# Designing a minibinder for a head-tail adaptor protein

The target is a head-tail adaptor protein from Bacillota, or possibly one domain of it. The site combines a helix near its N-terminus, several strands and nearby loops, including one long loop.

Target sequence: MSVLERLWKDKMAVYRWEEQTINNITSSDEILVATDVKCQYSKGSLNDVGEDGAPNLVNSYTLFCGINTDIKEGDKVIVTQRNGKKITLIVGEGFPYTNHQEFNVKRSEKA

The binder is an 83-residue minibinder with three helices.

Starting binder sequence: PSLLERIRDARQYKRNKKLVDEYLKLVDEQMAANGGKADPELLKKLYNAIRGMIDYAKKYNLGSEYLEDLAALIKSEIAKALQ

Folding the sequences together gives this model.
């Protein structure tokens, strides 16, 4: 267990689009790949600076989670904050570290 | 800041980021072995690397909330390790 997990106060469910073929019919379904995953949705990052010294992530939010969490670019996550508020995010580029990983994320508006 | 200053700052930030990752691994190992305590000198090195990242974030008007929370946690672990 990483000392970082003591900071993470949010929970998330992770959803992924997968193709399935059943009786020779292919469909795309959103599946739940992980639930009740400890995470943190926050400003600031460990991951951030361009080759020329310019900041890459001005005013960006980052999703922090465990290195073994089954999550990848393109996934949808629903983060439940400590107050019960839910935020839907689309997962972007990931940055693995030894004991955690970080993802750039974008807010997703519900229709 | 000048282009050269920005490049130097980014290199220092990247060095501090690598140190944070390495020191966190060592802290996690020591805490597992020593009943939740880590060496205070290692914790101080981790704290200083985190402060370097915070200094960069503030200089370049980036968010630092997560890093500030991490620094505070490590500072509390230093105090606990010295008891």
């Amino acid at each position: 267990m990483s000392v970082l997990e003591r900071l993470w106060k949010d929970k998330m469910a992770v959803y992924r689009w997968e193709e399935q073929t059943i009786n020779n019919i292919t469909s795309s379904d959103e599946i739940l790949v992980a639930t009740d995953v400890k995470c943190q949705y926050s400003k600031g990052s460990l991951n951030d600076v361009g080759e020329d010294g310019a900041p890459n992530l001005v005013n960006s939010y980052t999703l922090f989670c465990g290195i073994n969490t089954d999550i990848k670019e393109g996934d949808k996550v629903i983060v439940t904050q400590r107050n019960g508020k839910k935020i839907t995010l689309i997962v972007g580029e990931g940055f693995p570290y030894t004991n955690h990983q970080e993802f750039n994320v974008k807010r997703s508006e519900k229709a | 800041p000048s282009l050269l200053e920005r490049i130097r700052d980014a290199r220092q930030y990247k060095r501090n980021k690598k140190l944070v990752d390495e020191y966190l691994k060592l802290v996690d190992e020591q805490m597992a072995a020593n009943g939740g305590k880590a060496d205070p000198e290692l914790l101080k090195k981790l704290y200083n690397a985190i402060r370097g990242m915070i200094d960069y974030a503030k200089k370049y008007n980036l968010g630092s909330e997560y890093l500030e929370d991490l620094a505070a946690l490590i500072k509390s672990e230093i105090a606990k390790a010295l008891q």

All structures and outcomes here are computed predictions, not laboratory measurements. Each mutant is built on and compared with the reference, the best design so far. Mutations always refer to the binder.

## 1. D69M

What happens when D69, in helix 3, becomes methionine? Predicted affinity holds steady, and the reference stays. The aspartate only grazes target L7, whereas methionine packs against it. A hydrophobic side chain suits a leucine neighbor, but this added contact brings no evident benefit.

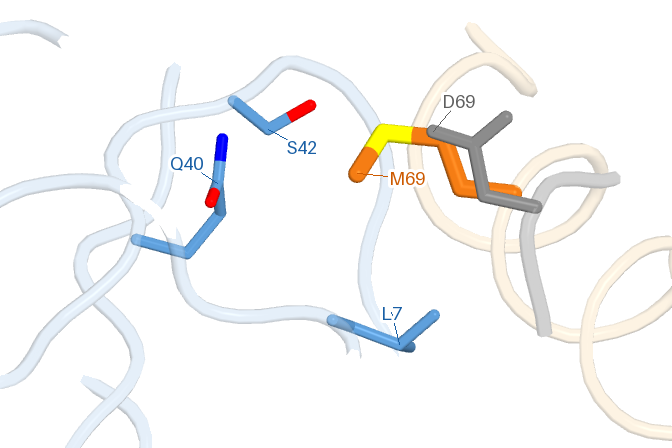
D69M near target L7, Q40 and S42, with the old side chain gray, the new one orange and target residues blue. In every panel, a dashed line is a polar contact in that particular model; a bond that most other predictions lack is treated as absent in the text.

## 2. A57K

What does A57K do in helix 2? It is expected to enhance affinity, and the mutant becomes the reference. Alanine makes no lasting contact with the target. Lysine reaches the long loop, hydrogen bonding to the backbone of target S45 and forming a salt bridge with target D48. Binder Y13 and K17 gain hydrogen bonds to that loop too. A long, positive side chain plausibly helps secure this acidic stretch.

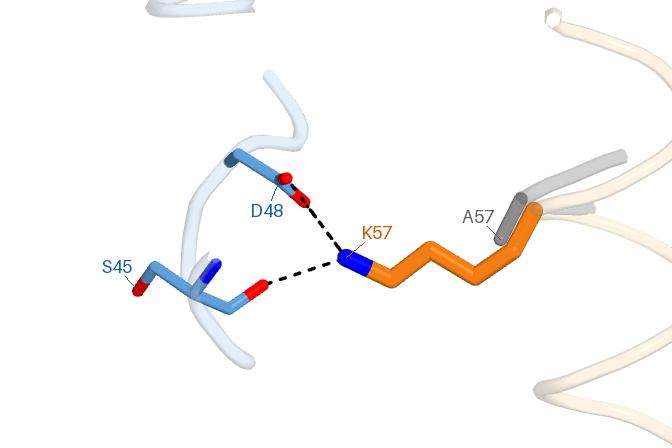
A57K with target S45 and D48.

## 3. L3Y/L73M/E77Y

How does L3Y/L73M/E77Y, spanning helices 1 and 3, compare? It performs about equally in silico and is not kept. Binder Y3 finds no steady partner. M73 retains packing on target V3 and trades target R6 for L7. Y77 replaces a salt bridge to target R6 with a hydrogen bond and packs on target V3. These exchanges may simply balance out.

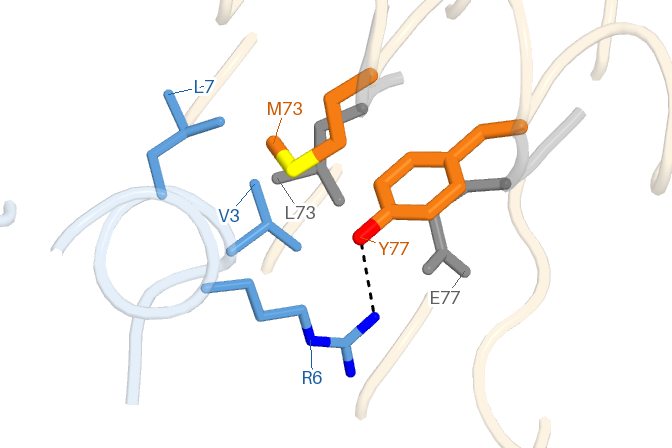
L73M/E77Y with target V3, R6 and L7.

## 4. A10K/G52Q/K57A

Where does A10K/G52Q/K57A, in helices 1 and 2, leave the design? Predicted affinity falls sharply, so the reference stands. Returning binder position 57 to alanine removes its bonds to target S45 and D48. K10 merely brushes the long loop, Q52 has no stable contact, and binder Y13 and Y56 lose their packing on target V49. Losing K57 probably contributes, but the other mutations may share the cost.

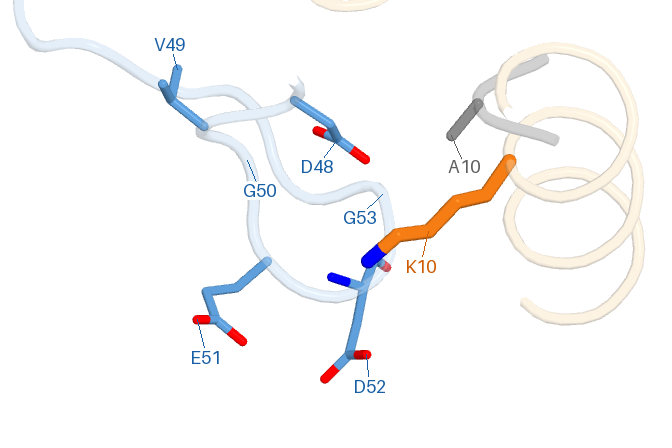
A10K with target D48 through G53.

## 5. R11K

Does R11K, in helix 1, make a difference? Predicted affinity is essentially unchanged, and the reference keeps R11. Neither side chain engages the target consistently, and both are positive, so the interface has little reason to respond.

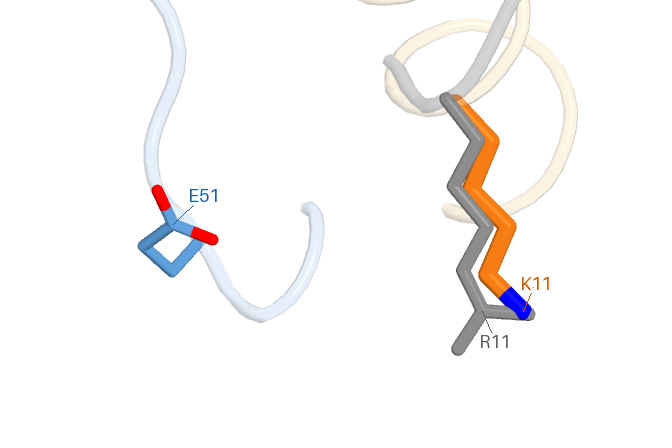
R11K near target E51.

## 6. Y66Q

What follows from Y66Q in helix 3? The mutant is far less likely to bind, by the model, and is set aside. Tyrosine packs against target L7, Q40 and F64 and hydrogen bonds to target W8. With glutamine, the complex cannot be placed reliably, so its contacts are unknown. Glutamine can hydrogen bond but lacks a broad aromatic face, which this largely hydrophobic patch seems to need.

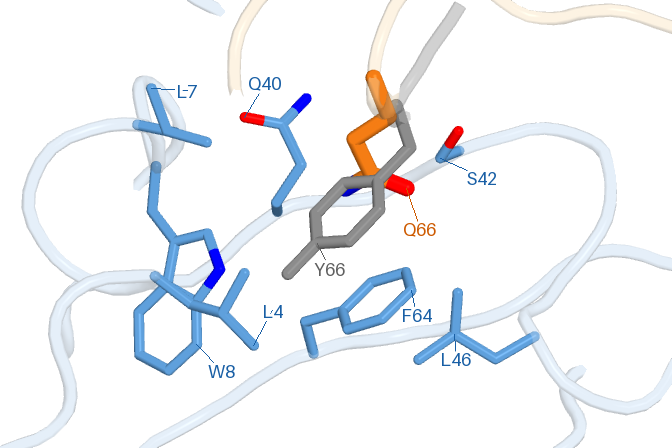
Y66Q with target L7, W8, Q40, F64 and neighboring residues.

## 7. R15K/N48S/L62E

How does R15K/N48S/L62E fare? It underperforms by a wide margin in silico and is dropped. Binder positions 15 and 48 have no steady target contacts before or after. In the loop between helices 2 and 3, L62 skims target D48 and V58, while E62 skims target L57 and N59. Binder Y13 and K17 lose hydrogen bonds to the long loop. A negative charge near that acidic loop may be unfavorable, although L62E is not tested alone.

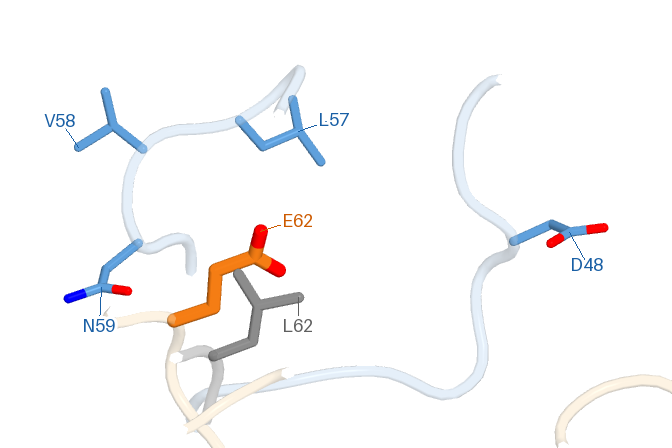
L62E with target D48, L57, V58 and N59.

## 8. D21Q

What is the effect of D21Q in helix 1? Predicted affinity falls, and the aspartate stays. D21 packs on target Y97 and T98 and hydrogen bonds to both the backbone and side chain of T98. Glutamine retains only the Y97 packing. The short carboxylate apparently has a geometry that the longer, neutral amide cannot reproduce.

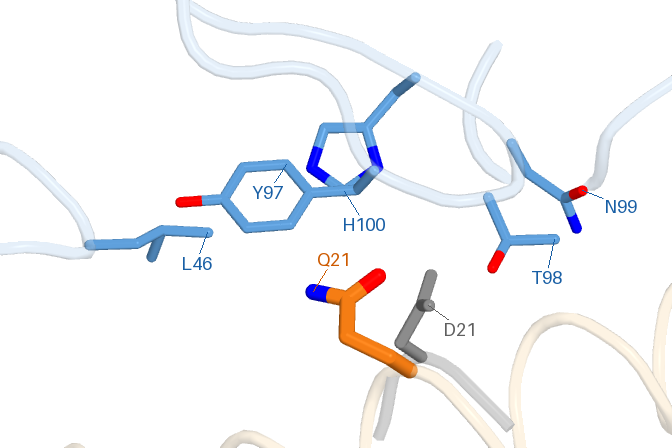
D21Q with target L46 and Y97 through H100.

## 9. I7L/S76K/L82E

What about I7L/S76K/L82E, in helices 1 and 3? The mutant is about as likely to bind, by the model, and the reference is retained. Binder position 7 goes from lightly touching target D52 and G53 to packing on D52. Positions 76 and 82 have no persistent contact in either form, which may explain why new charges are tolerated there.

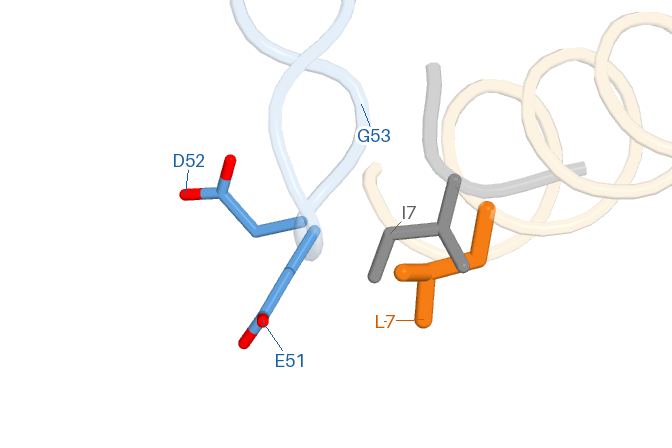
I7L with target E51, D52 and G53.

## 10. M31R/N61G/L62Y

What comes of M31R/N61G/L62Y, in helix 1 and the loop before helix 3? Predicted affinity rises, making this mutant the reference, with K57 carried along. R31 preserves methionine's packing on target V3 and adds a hydrogen bond to the backbone of target M1. G61 lightly touches target N56 and N59, where asparagine had no steady contact.

Y62 turns leucine's glancing contacts into packing on target D48 and V49 and a hydrogen bond to the backbone of target G50. Binder Y56 also bonds to that backbone, while K57 exchanges its salt bridge for a backbone hydrogen bond to target D48. Side chains that both pack and hydrogen bond seem well suited here, but the credit belongs to the mutations together.

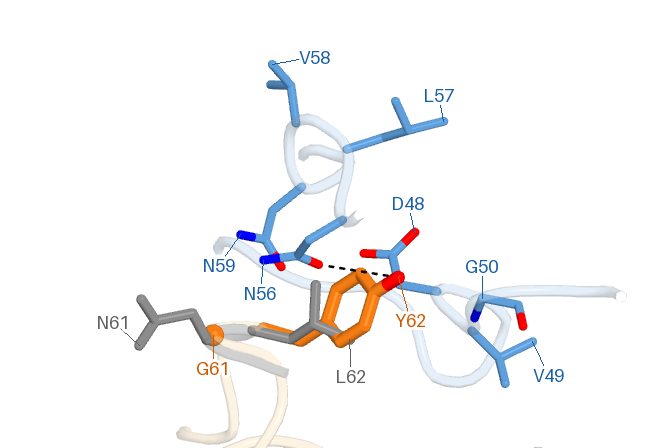
N61G/L62Y with target D48 through G50 and N56 through N59.

## 11. A10F

How does the design respond to A10F in helix 1? This mutation is expected to reduce affinity greatly and is not adopted. Alanine just grazes target V49 and G50, while phenylalanine packs on target V49, E51, D52 and G53. However, binder K17 loses its hydrogen bond to target N47 and its hold on target Y97. The ring may push the long loop out of a favorable arrangement. The result with A10K, though mixed with other mutations, also fits a preference for a small residue.

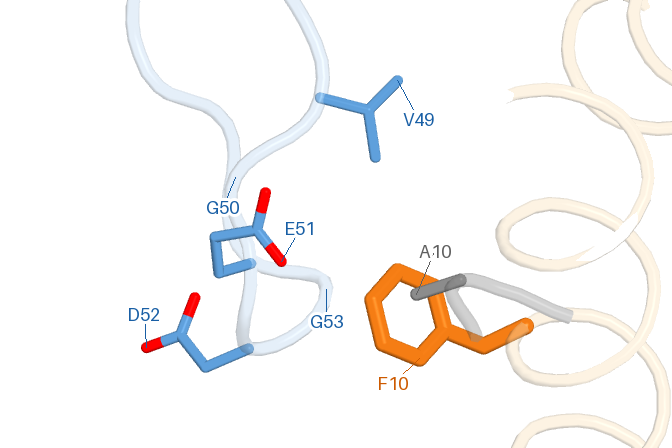
A10F with target V49 through G53.

## 12. L67R

What does L67R do in helix 3? Predicted affinity drops steeply, and the reference keeps its leucine. L67 packs against target L46, whereas the arginine mutant yields no trustworthy arrangement of the complex. Putting a charge into a leucine-to-leucine contact is a likely cause.

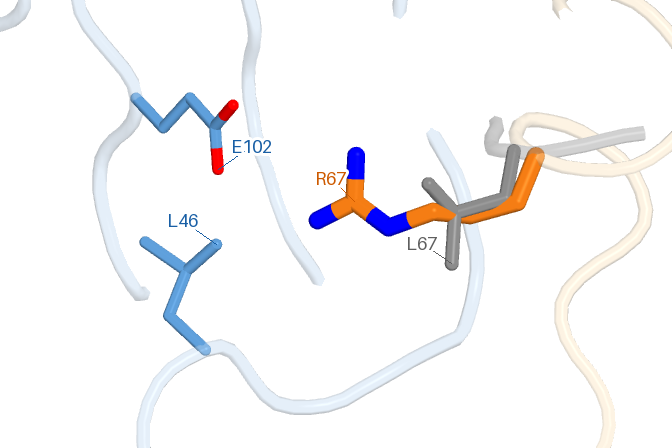
L67R with target L46 and E102.

## 13. L3Y/Y62Q/Y66L

How does L3Y/Y62Q/Y66L measure up? It is much less likely to bind, by the model, and is discarded. Binder position 3 remains peripheral. Q62 loses tyrosine's grip on target D48, V49 and G50. L66 still packs on target L7 and F64 but gives up target W8, Q40 and H100. Since L3Y appeared earlier in a mutant with no net change, the lost tyrosines are the likelier causes, though their shares cannot be separated.

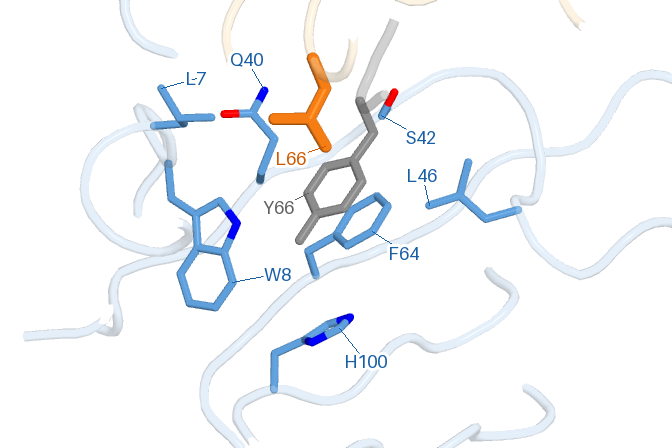
Y66L with target L7, W8, Q40, F64, H100 and neighboring residues.

## 14. E65Q

Does E65Q, in helix 3, shift the prediction? The mutant matches the reference in silico and does not replace it. Glutamate only brushes target S42. Q65 forms a backbone-to-backbone hydrogen bond with target K43, while binder K17 loses one to target Y97. The new bond does not use the side chain, and the charge here seems to matter little.

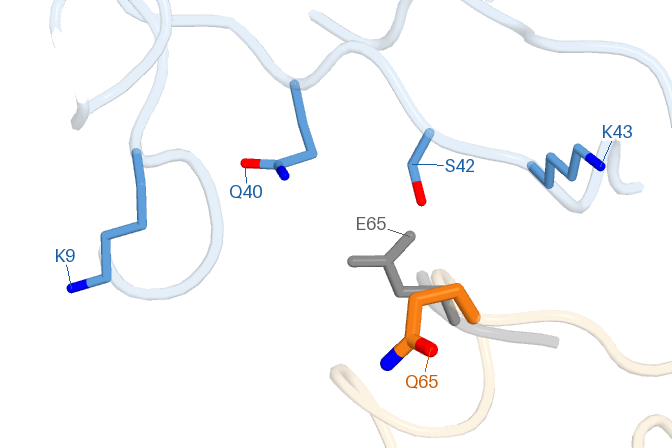
E65Q with target K9, Q40, S42 and K43.

## 15. K57R/E65D/D69E

What results from K57R/E65D/D69E, which preserves every charge? Predicted affinity falls, leaving the reference in place. R57 keeps the backbone hydrogen bonds to target S45 and D48 and adds a salt bridge to D48. D65 has no steady contact. In this reference, D69 forms a salt bridge with target K9 and a hydrogen bond with target Q40, and E69 loses both. Binder K17 also leaves target Y97. Side-chain length may matter as well as charge, but no single mutation can be blamed.

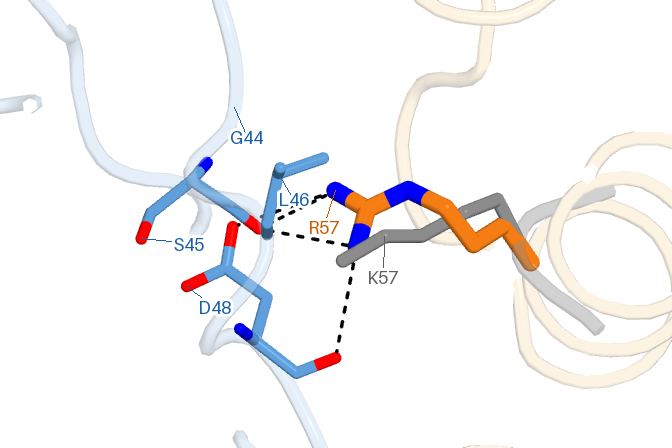
K57R with target G44, S45, L46 and D48.

## 16. R31Y/Y62D/G63P

How does R31Y/Y62D/G63P perform? It underperforms in silico and is not carried forward. Y31 packs on target V3 but lacks arginine's bond to the backbone of target M1. D62 gives up tyrosine's contacts and places a negative charge near target D48. P63, like the glycine it replaces, touches the target only lightly. Repulsion would fit the earlier result with L62E, though both acids arrive with other mutations.

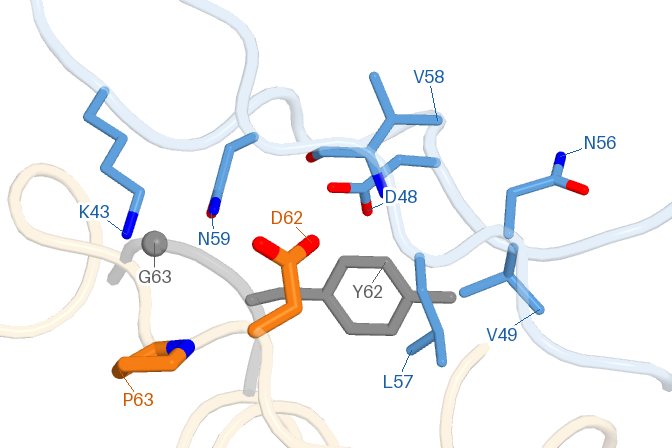
Y62D/G63P with target K43, D48, V49 and N56 through N59.

## What the target asks of a binder

The best design overall is mutant 10, carrying M31R/A57K/N61G/L62Y. Its predicted affinity is far higher than the starting design's, and its interface is modelled with confidence.

Final binder sequence: PSLLERIRDARQYKRNKKLVDEYLKLVDEQRAANGGKADPELLKKLYNAIRGMIDYKKKYGYGSEYLEDLAALIKSEIAKALQ

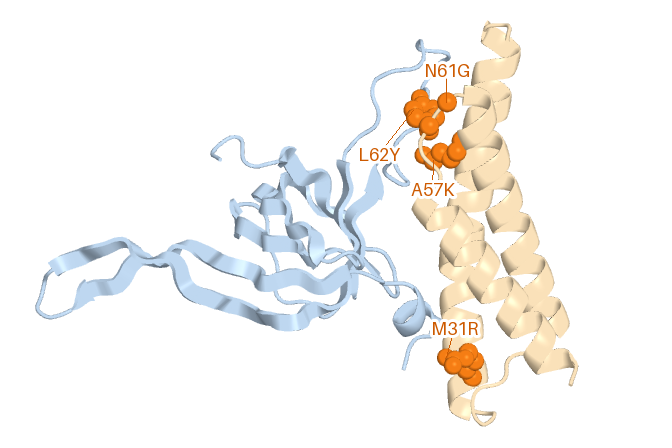
The final complex, with the target pale blue, the binder pale orange and side chains that differ from the start as orange spheres.

The predictions favor tyrosine at binder position 66, covering target L7 and F64 while hydrogen bonding to target W8 and H100. They also favor a hydrophobic leucine at 67 against target L46, and aspartate at 21 against target T98.

Along the target's long loop, they favor lysine at binder position 57 and, on evidence from combined mutations, tyrosine at 62. That tyrosine comes with G61 and with R31, which reaches the target's N-terminus. Binder Y13, K17, D28 and Y56 also support the modelled interface but are never varied.

The predictions argue against bulk at binder position 10, glutamine at 21 or 66, arginine at 67 and, more tentatively, an acid at 62. Extra contacts alone do not ensure higher predicted affinity. This target appears to prefer side chains that pack and hydrogen bond without disturbing the contacts around them.